Scientist: The target is a bacterial ThiS family protein: MNVHVQLYSPLKEFCGESRLELALPEGAAATLMLDTLAARYPVIRPFLRNAQVIIQNEMVHPLHLLHEGDEVQLRVPMFGG

The starting minibinder is: MSTLEKIREYLGKLVAEGVLSAEAARLMVKLLAESEDKEKAKYWIRMYLSLVVAPSNPNRQEVFRLLDEYQ

Predicted complex (target, then binder):
Amino acid sequence: MNVHVQLYSPLKEFCGESRLELALPEGAAATLMLDTLAARYPVIRPFLRNAQVIIQNEMVHPLHLLHEGDEVQLRVPMFGG
Amino acid sequence: MSTLEKIREYLGKLVAEGVLSAEAARLMVKLLAESEDKEKAKYWIRMYLSLVVAPSNPNRQEVFRLLDEYQ
């Protein structure tokens, strides 16, 4: 299945892309999506430890199951929080 | 030596210590050199280094000091 990921700062600067498409196994959770991103862009792995996964304007739990065509926003909390 | 060259040198020391990847160091230098909003670039670099390098590390401390000077 394929999901669409919108990367916000600082992720987009370190990846060099603001938006990408990921192919994931059927039934993948958000944690597998994050692991897939970390494997493709190892440099952002430190940011992903506290990343917020947002679907349809709601933050989802890392174990949330993804679906074909999901629009995912990926944000990093402000440092100091 | 320019402030950016000093920052690159100290980031290189962090790489040599094994606490920062060479790719991250290169991207940080690129962000500082190329960003139109230097203050945002400095903020993201401080955030990254705070996640991967201990605050007691003297090379991290020197990078943070040099970032304060960088225009």
């Amino acid at each position: 299945m394929n999901v669409h990921v919108q990367l916000y700062s600082p992720l987009k600067e370190f990846c060099g892309e603001s938006r990408l498409e990921l192919a994931l196994p059927e039934g993948a959770a958000a944690t597998l999506m994050l692991d897939t991103l970390a494997a493709r862009y190892p440099v952002i792995r430190p940011f992903l430890r506290n990343a917020q996964v947002i679907i349809q304007n709601e933050m989802v739990h890392p174990l949330h199951l993804l679906h074909e065509g999901d629009e995912v926003q990926l944000r990093v909390p402000m440092f100091g929080g | 030596m320019s402030t950016l060259e000093k920052i690159r040198e100290y980031l290189g020391k962090l790489v040599a210590e094994g606490v920062l990847s060479a790719e991250a160091a290169r991207l940080m230098v690129k962000l500082l050199a190329e960003s139109e909003d230097k203050e945002k670039a400095k903020y993201w670099i401080r955030m990254y280094l705070s996640l991967v390098v201990a605050p007691s590390n003297p090379n991290r401390q020197e990078v943070f000091r040099l970032l304060d000077e960088y225009q």

Colleague: All structures and effects here come from computed predictions, with nothing measured.

Scientist: The first step puts lysine in place of the binder's Tyr48. Is that predicted to enhance affinity, reduce it or be neutral?

Colleague: Predicted affinity falls sharply, and no reliable complex emerges. Tyr48, on helix 3, lies against the target's Phe14, Val43, Pro46 and Phe47 and hydrogen-bonds to the Val43 backbone. That greasy patch probably suits a ring far better than a charge.

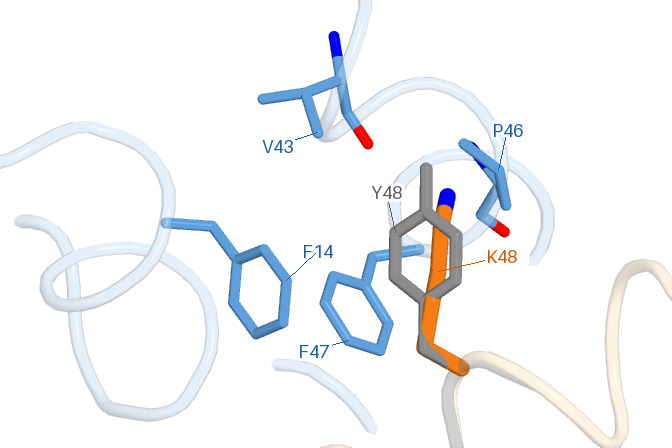
Lysine in place of Tyr48, overlaid on the earlier pose, with the old side chain gray, the new one orange and the target's Phe14, Val43, Pro46 and Phe47 blue. These views use one predicted model apiece and draw its polar contacts as dashes; the discussion ignores those that don't recur across predictions.

Scientist: Good or bad for predicted binding: lysine in place of Met28?

Colleague: Very bad, again with no dependable pose. Met28, on helix 2, only grazes the target's Phe14, so its contacts hardly explain such a loss.

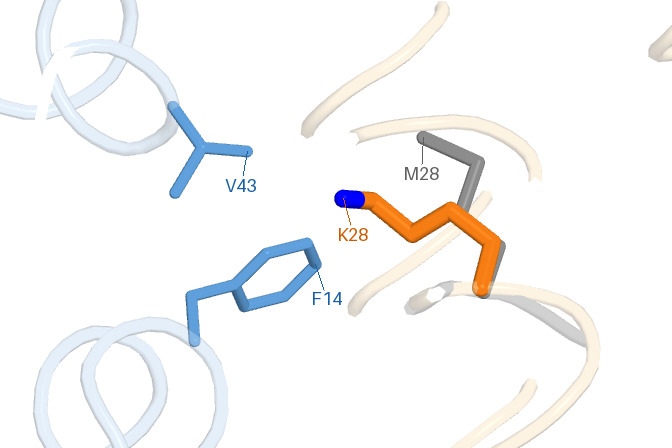
Lysine in place of Met28, overlaid on the earlier pose near the target's Phe14 and Val43.

Scientist: I only have budget for mutations predicted to improve binding. Does tyrosine in place of Trp44 qualify?

Colleague: It qualifies; predicted binding goes up. Both residues reach from helix 3 to the target's Ser9, Pro10 and Glu13, but tyrosine adds a hydrogen bond to Ser9, while the binder's Ser50 loses touch with the target's Phe79. The smaller ring may simply fit better. This becomes the best design so far.

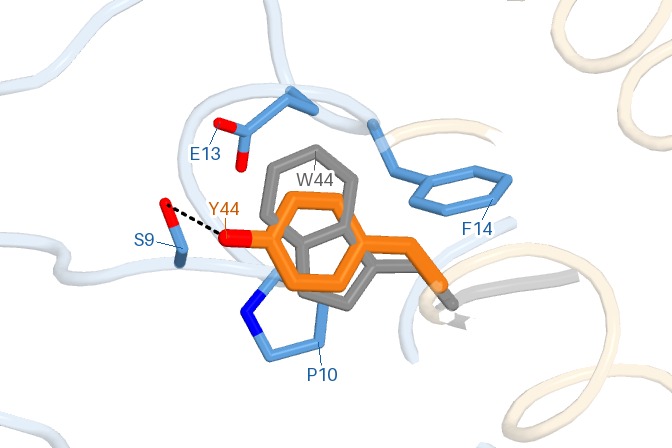
Tyrosine in place of Trp44, beside the target's Ser9, Pro10, Glu13 and Phe14.

Scientist: With Tyr44 carried forward, how would you classify tyrosine in place of Leu27?

Colleague: Strongly affinity-reducing, by prediction. Leu27, on helix 2, rests against the target's Phe14 and Val43, and so does tyrosine. The contacts don't explain the drop, though a rigid ring may be awkward here.

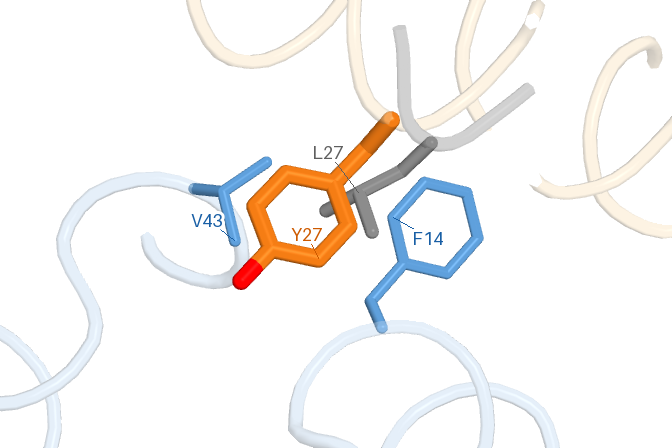
Tyrosine in place of Leu27, with the target's Phe14 and Val43.

Scientist: Is valine in place of Leu51 good or bad?

Colleague: Very bad for modelled binding. Leu51, on helix 3, touches the target's Pro46 and Phe47, whereas valine reaches only Pro46. Valine also branches close to the backbone, which helices tolerate poorly, and that may matter more than the missing contact.

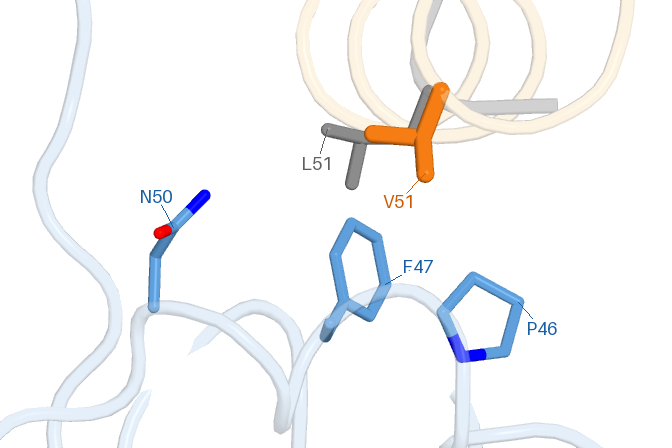
Valine in place of Leu51, near the target's Pro46, Phe47 and Asn50.

Scientist: Does methionine in place of Tyr48 earn a share of the budget?

Colleague: It doesn't; predicted binding drops steeply. Methionine meets the same four target residues but loses the hydrogen bond to the Val43 backbone, and the binder's Tyr44 loses its bond to Ser9. Being hydrophobic seems insufficient: the ring, the hydroxyl or both appear to matter.

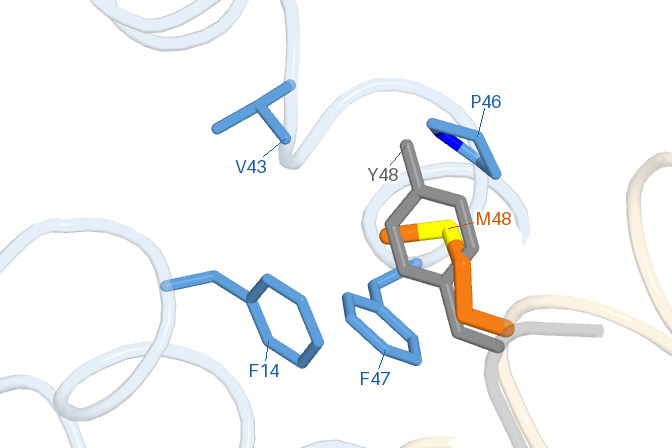
Methionine in place of Tyr48, among the target's Phe14, Val43, Pro46 and Phe47.

Scientist: Enhancing, reducing or neutral: phenylalanine in place of Leu27?

Colleague: Greatly reducing for computed affinity. The ring keeps the target's Phe14 but trades Val43 for Glu13. Since tyrosine also fares badly, aromatic bulk looks like the shared problem.

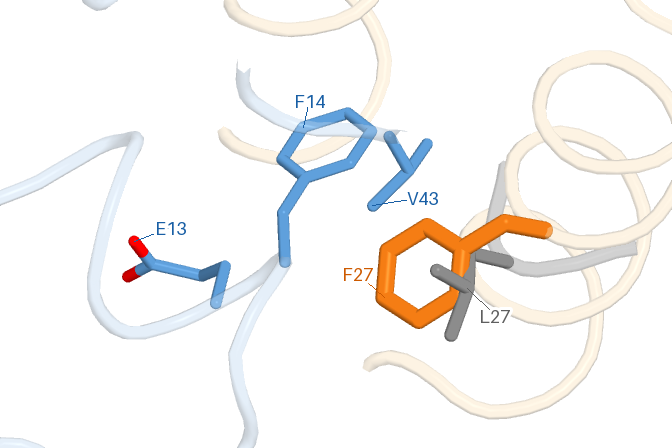
Phenylalanine in place of Leu27, with the target's Glu13, Phe14 and Val43.

Scientist: Good or bad: arginine in place of Tyr44?

Colleague: Very bad for predicted binding. Arginine keeps the hydrogen bond to the target's Ser9, still touches Pro10 and forms a salt bridge with Glu13. However, it no longer nestles against Ser9, and the binder's Tyr43 loses the target's Met78. An exposed charge pair apparently cannot replace a ring here.

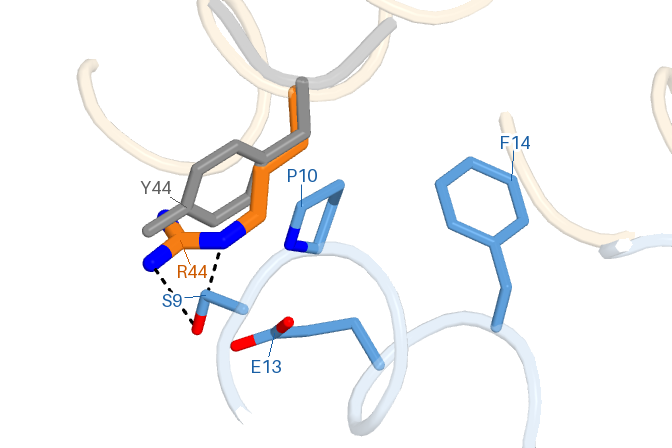
Arginine in place of Tyr44, beside the target's Ser9, Pro10, Glu13 and Phe14.

Scientist: Would glutamate in place of Leu27 make the cut?

Colleague: No; expected binding goes down. Glutamate keeps the target's Phe14 and loses Val43. A carboxylate gives up favorable contact with water beside a nonpolar surface, which is a plausible cost.

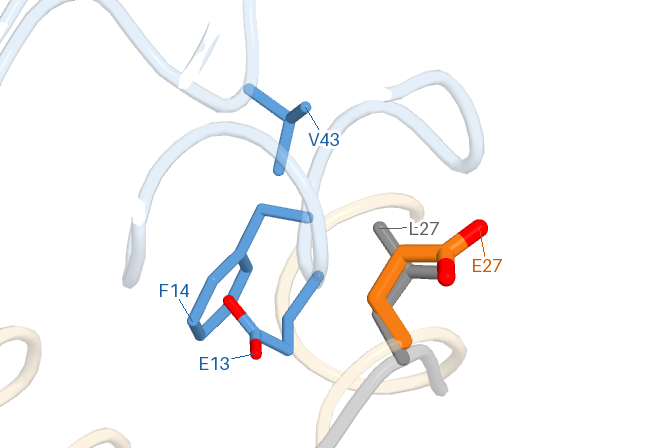
Glutamate in place of Leu27, near the target's Glu13, Phe14 and Val43.

Scientist: How does histidine in place of Leu51 classify?

Colleague: As affinity-reducing in the prediction. Histidine retains the target's Pro46 and Phe47, but the binder's Tyr43 loses its hydrogen bond to the target's Phe79 backbone. The polar ring may nudge helix 3 out of position.

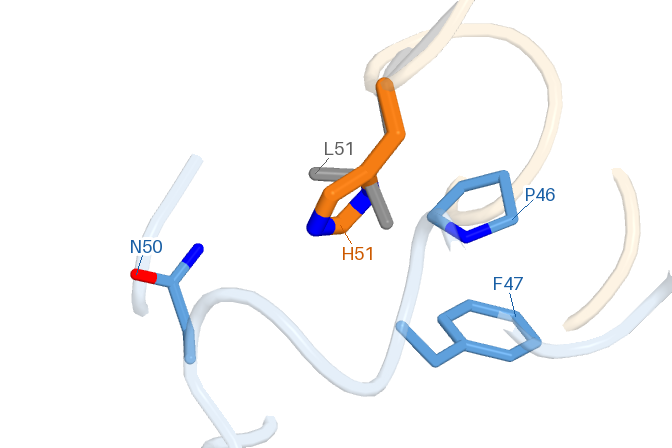
Histidine in place of Leu51, near the target's Pro46, Phe47 and Asn50.

Scientist: Is methionine in place of Leu27 good or bad?

Colleague: Neither; predicted binding is about the same, so leucine stays. Methionine holds the target's Phe14 and lets go of Val43, which suggests that contact is dispensable. Taken together, the variants point to a nonpolar, non-aromatic side chain here.

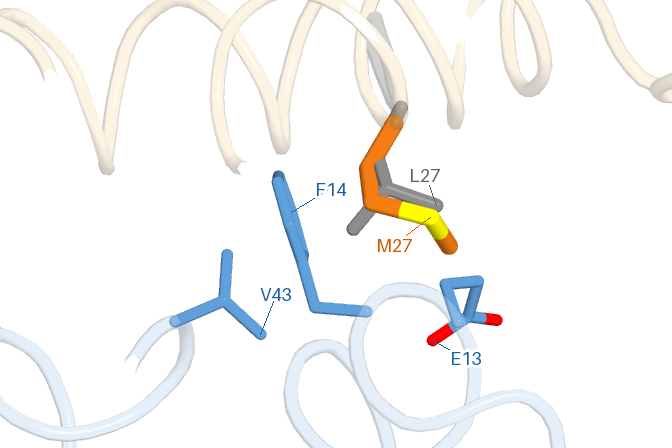
Methionine in place of Leu27, with the target's Glu13, Phe14 and Val43.

Scientist: Is valine in place of Ala24 worth funding?

Colleague: It isn't; modelled binding declines. Ala24, on helix 2, just brushes the target's Val43, and valine makes fuller contact. That extra bulk may crowd the interface or strain the helix.

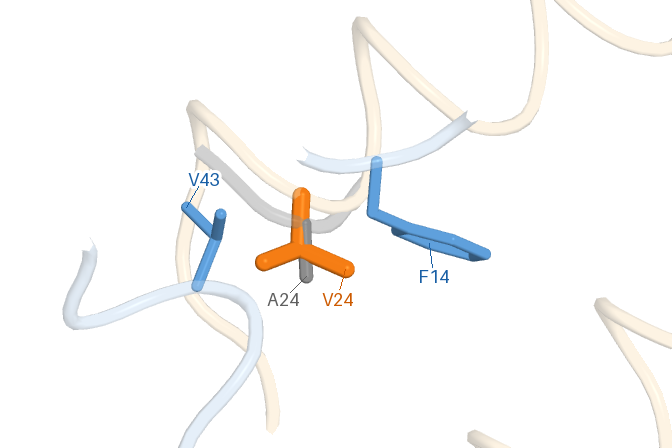
Valine in place of Ala24, near the target's Phe14 and Val43.

Scientist: Which class does phenylalanine in place of Tyr43 fall into?

Colleague: Neutral for predicted affinity, so tyrosine stays. On helix 3, either ring lies against the target's Met78. The hydrogen bond to the Phe79 backbone disappears, evidently at little cost.

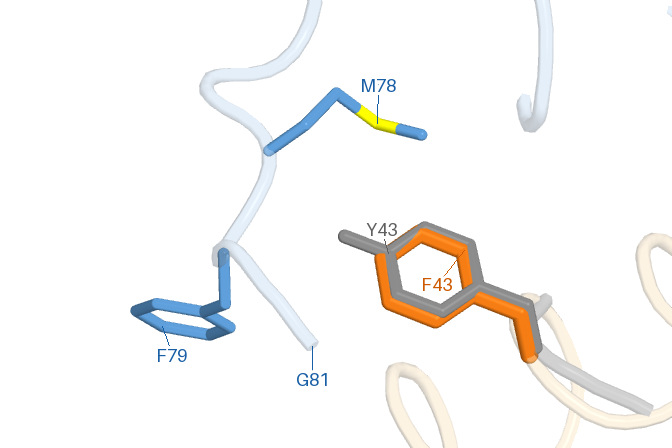
Phenylalanine in place of Tyr43, beside the target's Met78, Phe79 and Gly81.

Scientist: Good or bad: alanine in place of Leu51?

Colleague: Good for predicted binding, and this becomes the best design so far. Where leucine presses on the target's Pro46 and Phe47, alanine only skims Pro46 and Arg49, but other contacts rearrange. The binder's Lys40 gains the target's Met78, and Tyr43 gains Phe79. Tyr44 gives up Glu13 and its Ser9 hydrogen bond, now reaching Phe47, Val76 and Met78 and bonding to the Val76 backbone. The binder's Met28 loses Phe14. A small, helix-friendly residue may allow a seating that leucine, valine and histidine obstruct.

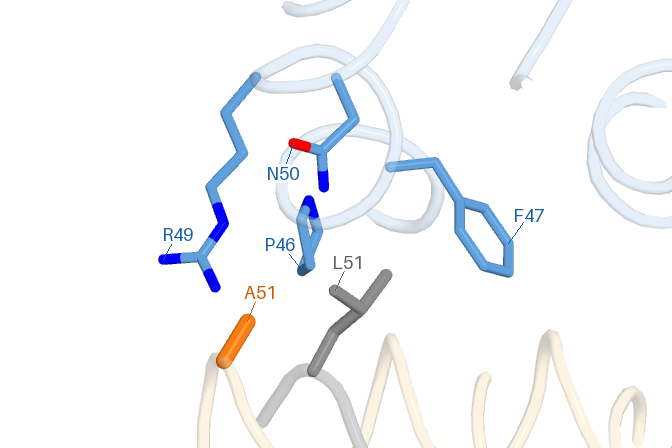
Alanine in place of Leu51, near the target's Pro46, Phe47, Arg49 and Asn50.

Scientist: With Tyr44 and Ala51 both kept, does phenylalanine in place of Ala24 fit my budget?

Colleague: It doesn't; predicted binding falls heavily, with no trustworthy pose. Alanine here lightly touches the target's Phe14 and Val43. Along with the valine result, this suggests there is little spare room.

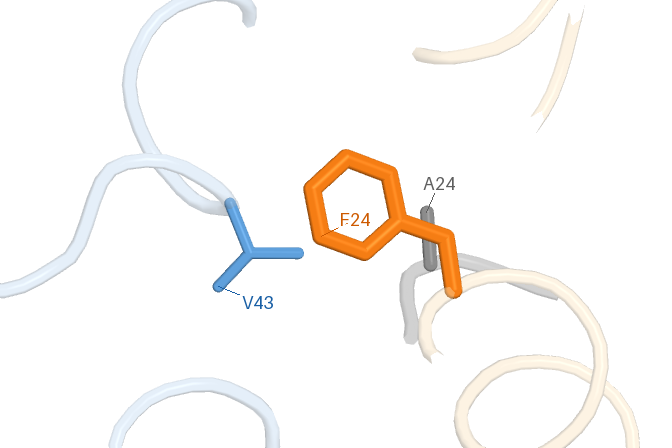
Phenylalanine in place of Ala24, with the target's Val43.

Scientist: How would you classify phenylalanine in place of Tyr44?

Colleague: Neutral, by prediction, so Tyr44 remains. The ring still meets the target's Ser9, Pro10, Phe47, Val76 and Met78. The hydrogen bond to Val76 goes, as does the contact between the binder's Tyr43 and Phe79. In this arrangement the ring seems to count for more than the hydroxyl.

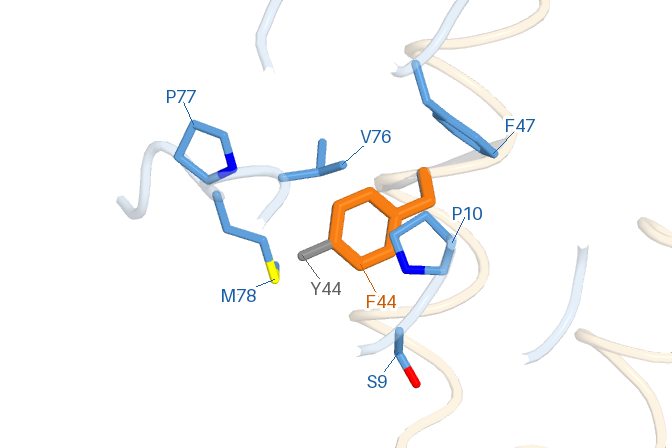
Phenylalanine in place of Tyr44, among the target's Ser9, Pro10, Phe47, Val76, Pro77 and Met78.

Scientist: And serine in place of Tyr44, good or bad?

Colleague: Very bad for computed binding. Serine touches only the target's Pro10 and Glu13, hydrogen-bonding to the latter. The binder shifts: Met28 and Leu31 gain the target's Phe14, but Glu23 loses Val43, and Tyr43 loses its bond to Phe79. The binder's Lys40 leaves Met78 and approaches the target's like-charged Lys12. Without the ring, helix 3 probably loses an anchor.

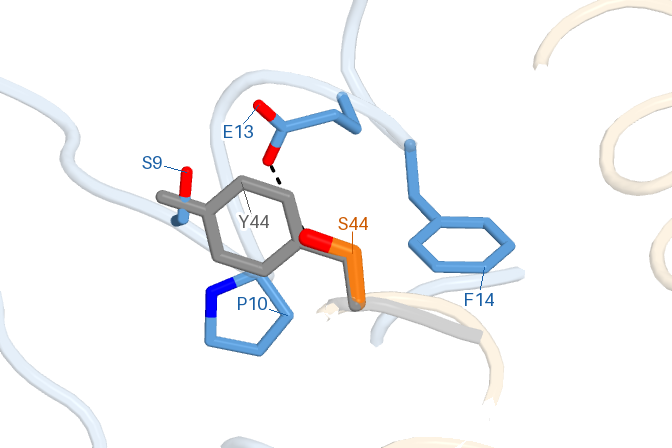
Serine in place of Tyr44, with the old binder overlaid on the new pose beside the target's Ser9, Pro10, Glu13 and Phe14.

Scientist: Does leucine in place of Tyr43 qualify for the budget?

Colleague: It doesn't; predicted binding goes down. Tyrosine lies against the target's Met78 and Phe79 and bonds to the Phe79 backbone, while leucine scarcely reaches either. The binder's Lys40 loses Met78, Met28 regains Phe14, and Tyr44 swings from Phe47 and its Val76 bond back to Glu13 and a Ser9 bond. Since phenylalanine is tolerated in the earlier design, the missing ring is the likelier cause.

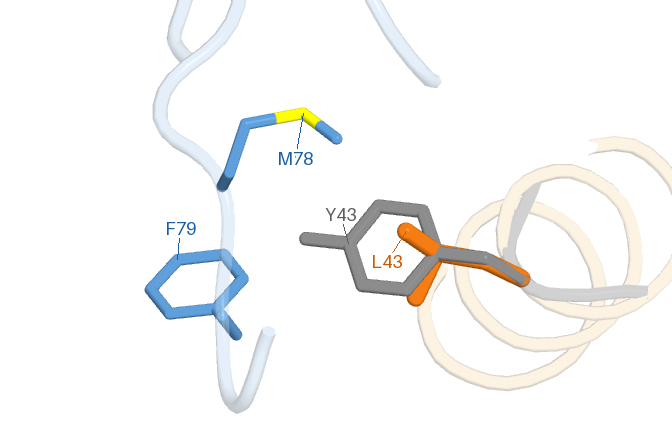
Leucine in place of Tyr43, with the old binder overlaid on the new pose beside the target's Met78 and Phe79.

Scientist: Which design comes out best overall?

Colleague: The one with tyrosine in place of Trp44 and alanine in place of Leu51. It is predicted to bind far better than the start, with a confidently modelled interface.

Its sequence is: MSTLEKIREYLGKLVAEGVLSAEAARLMVKLLAESEDKEKAKYYIRMYLSAVVAPSNPNRQEVFRLLDEYQ

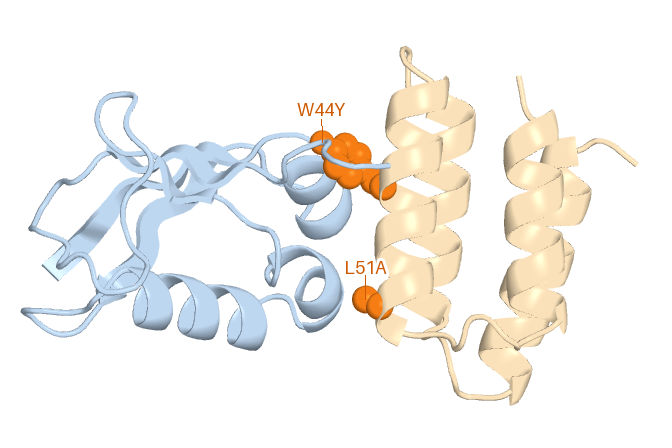
The final complex, with the target pale blue, the binder pale orange and the side chains that differ from the start as orange spheres.

Scientist: So what does this target want from a binder?

Colleague: The predictions favor three aromatic residues on helix 3. Position 48 does best with tyrosine against the target's Phe14, Val43, Pro46 and Phe47. Position 44 takes tyrosine or phenylalanine between Pro10, Phe47 and Val76, and position 43 takes either ring beside Met78. On helix 2, position 27 suits leucine or methionine against Phe14, and Met28 is worth keeping. Alanine is preferred at 24 and 51.

They disfavor added bulk at 24, rings at 27, valine or histidine at 51, loss of the rings at 43, 44 or 48, and the charges tried at 27, 28, 44 and 48. An extra contact or salt bridge is no guarantee of better predicted binding, and a smaller side chain can help when it lets its neighbors settle against the target.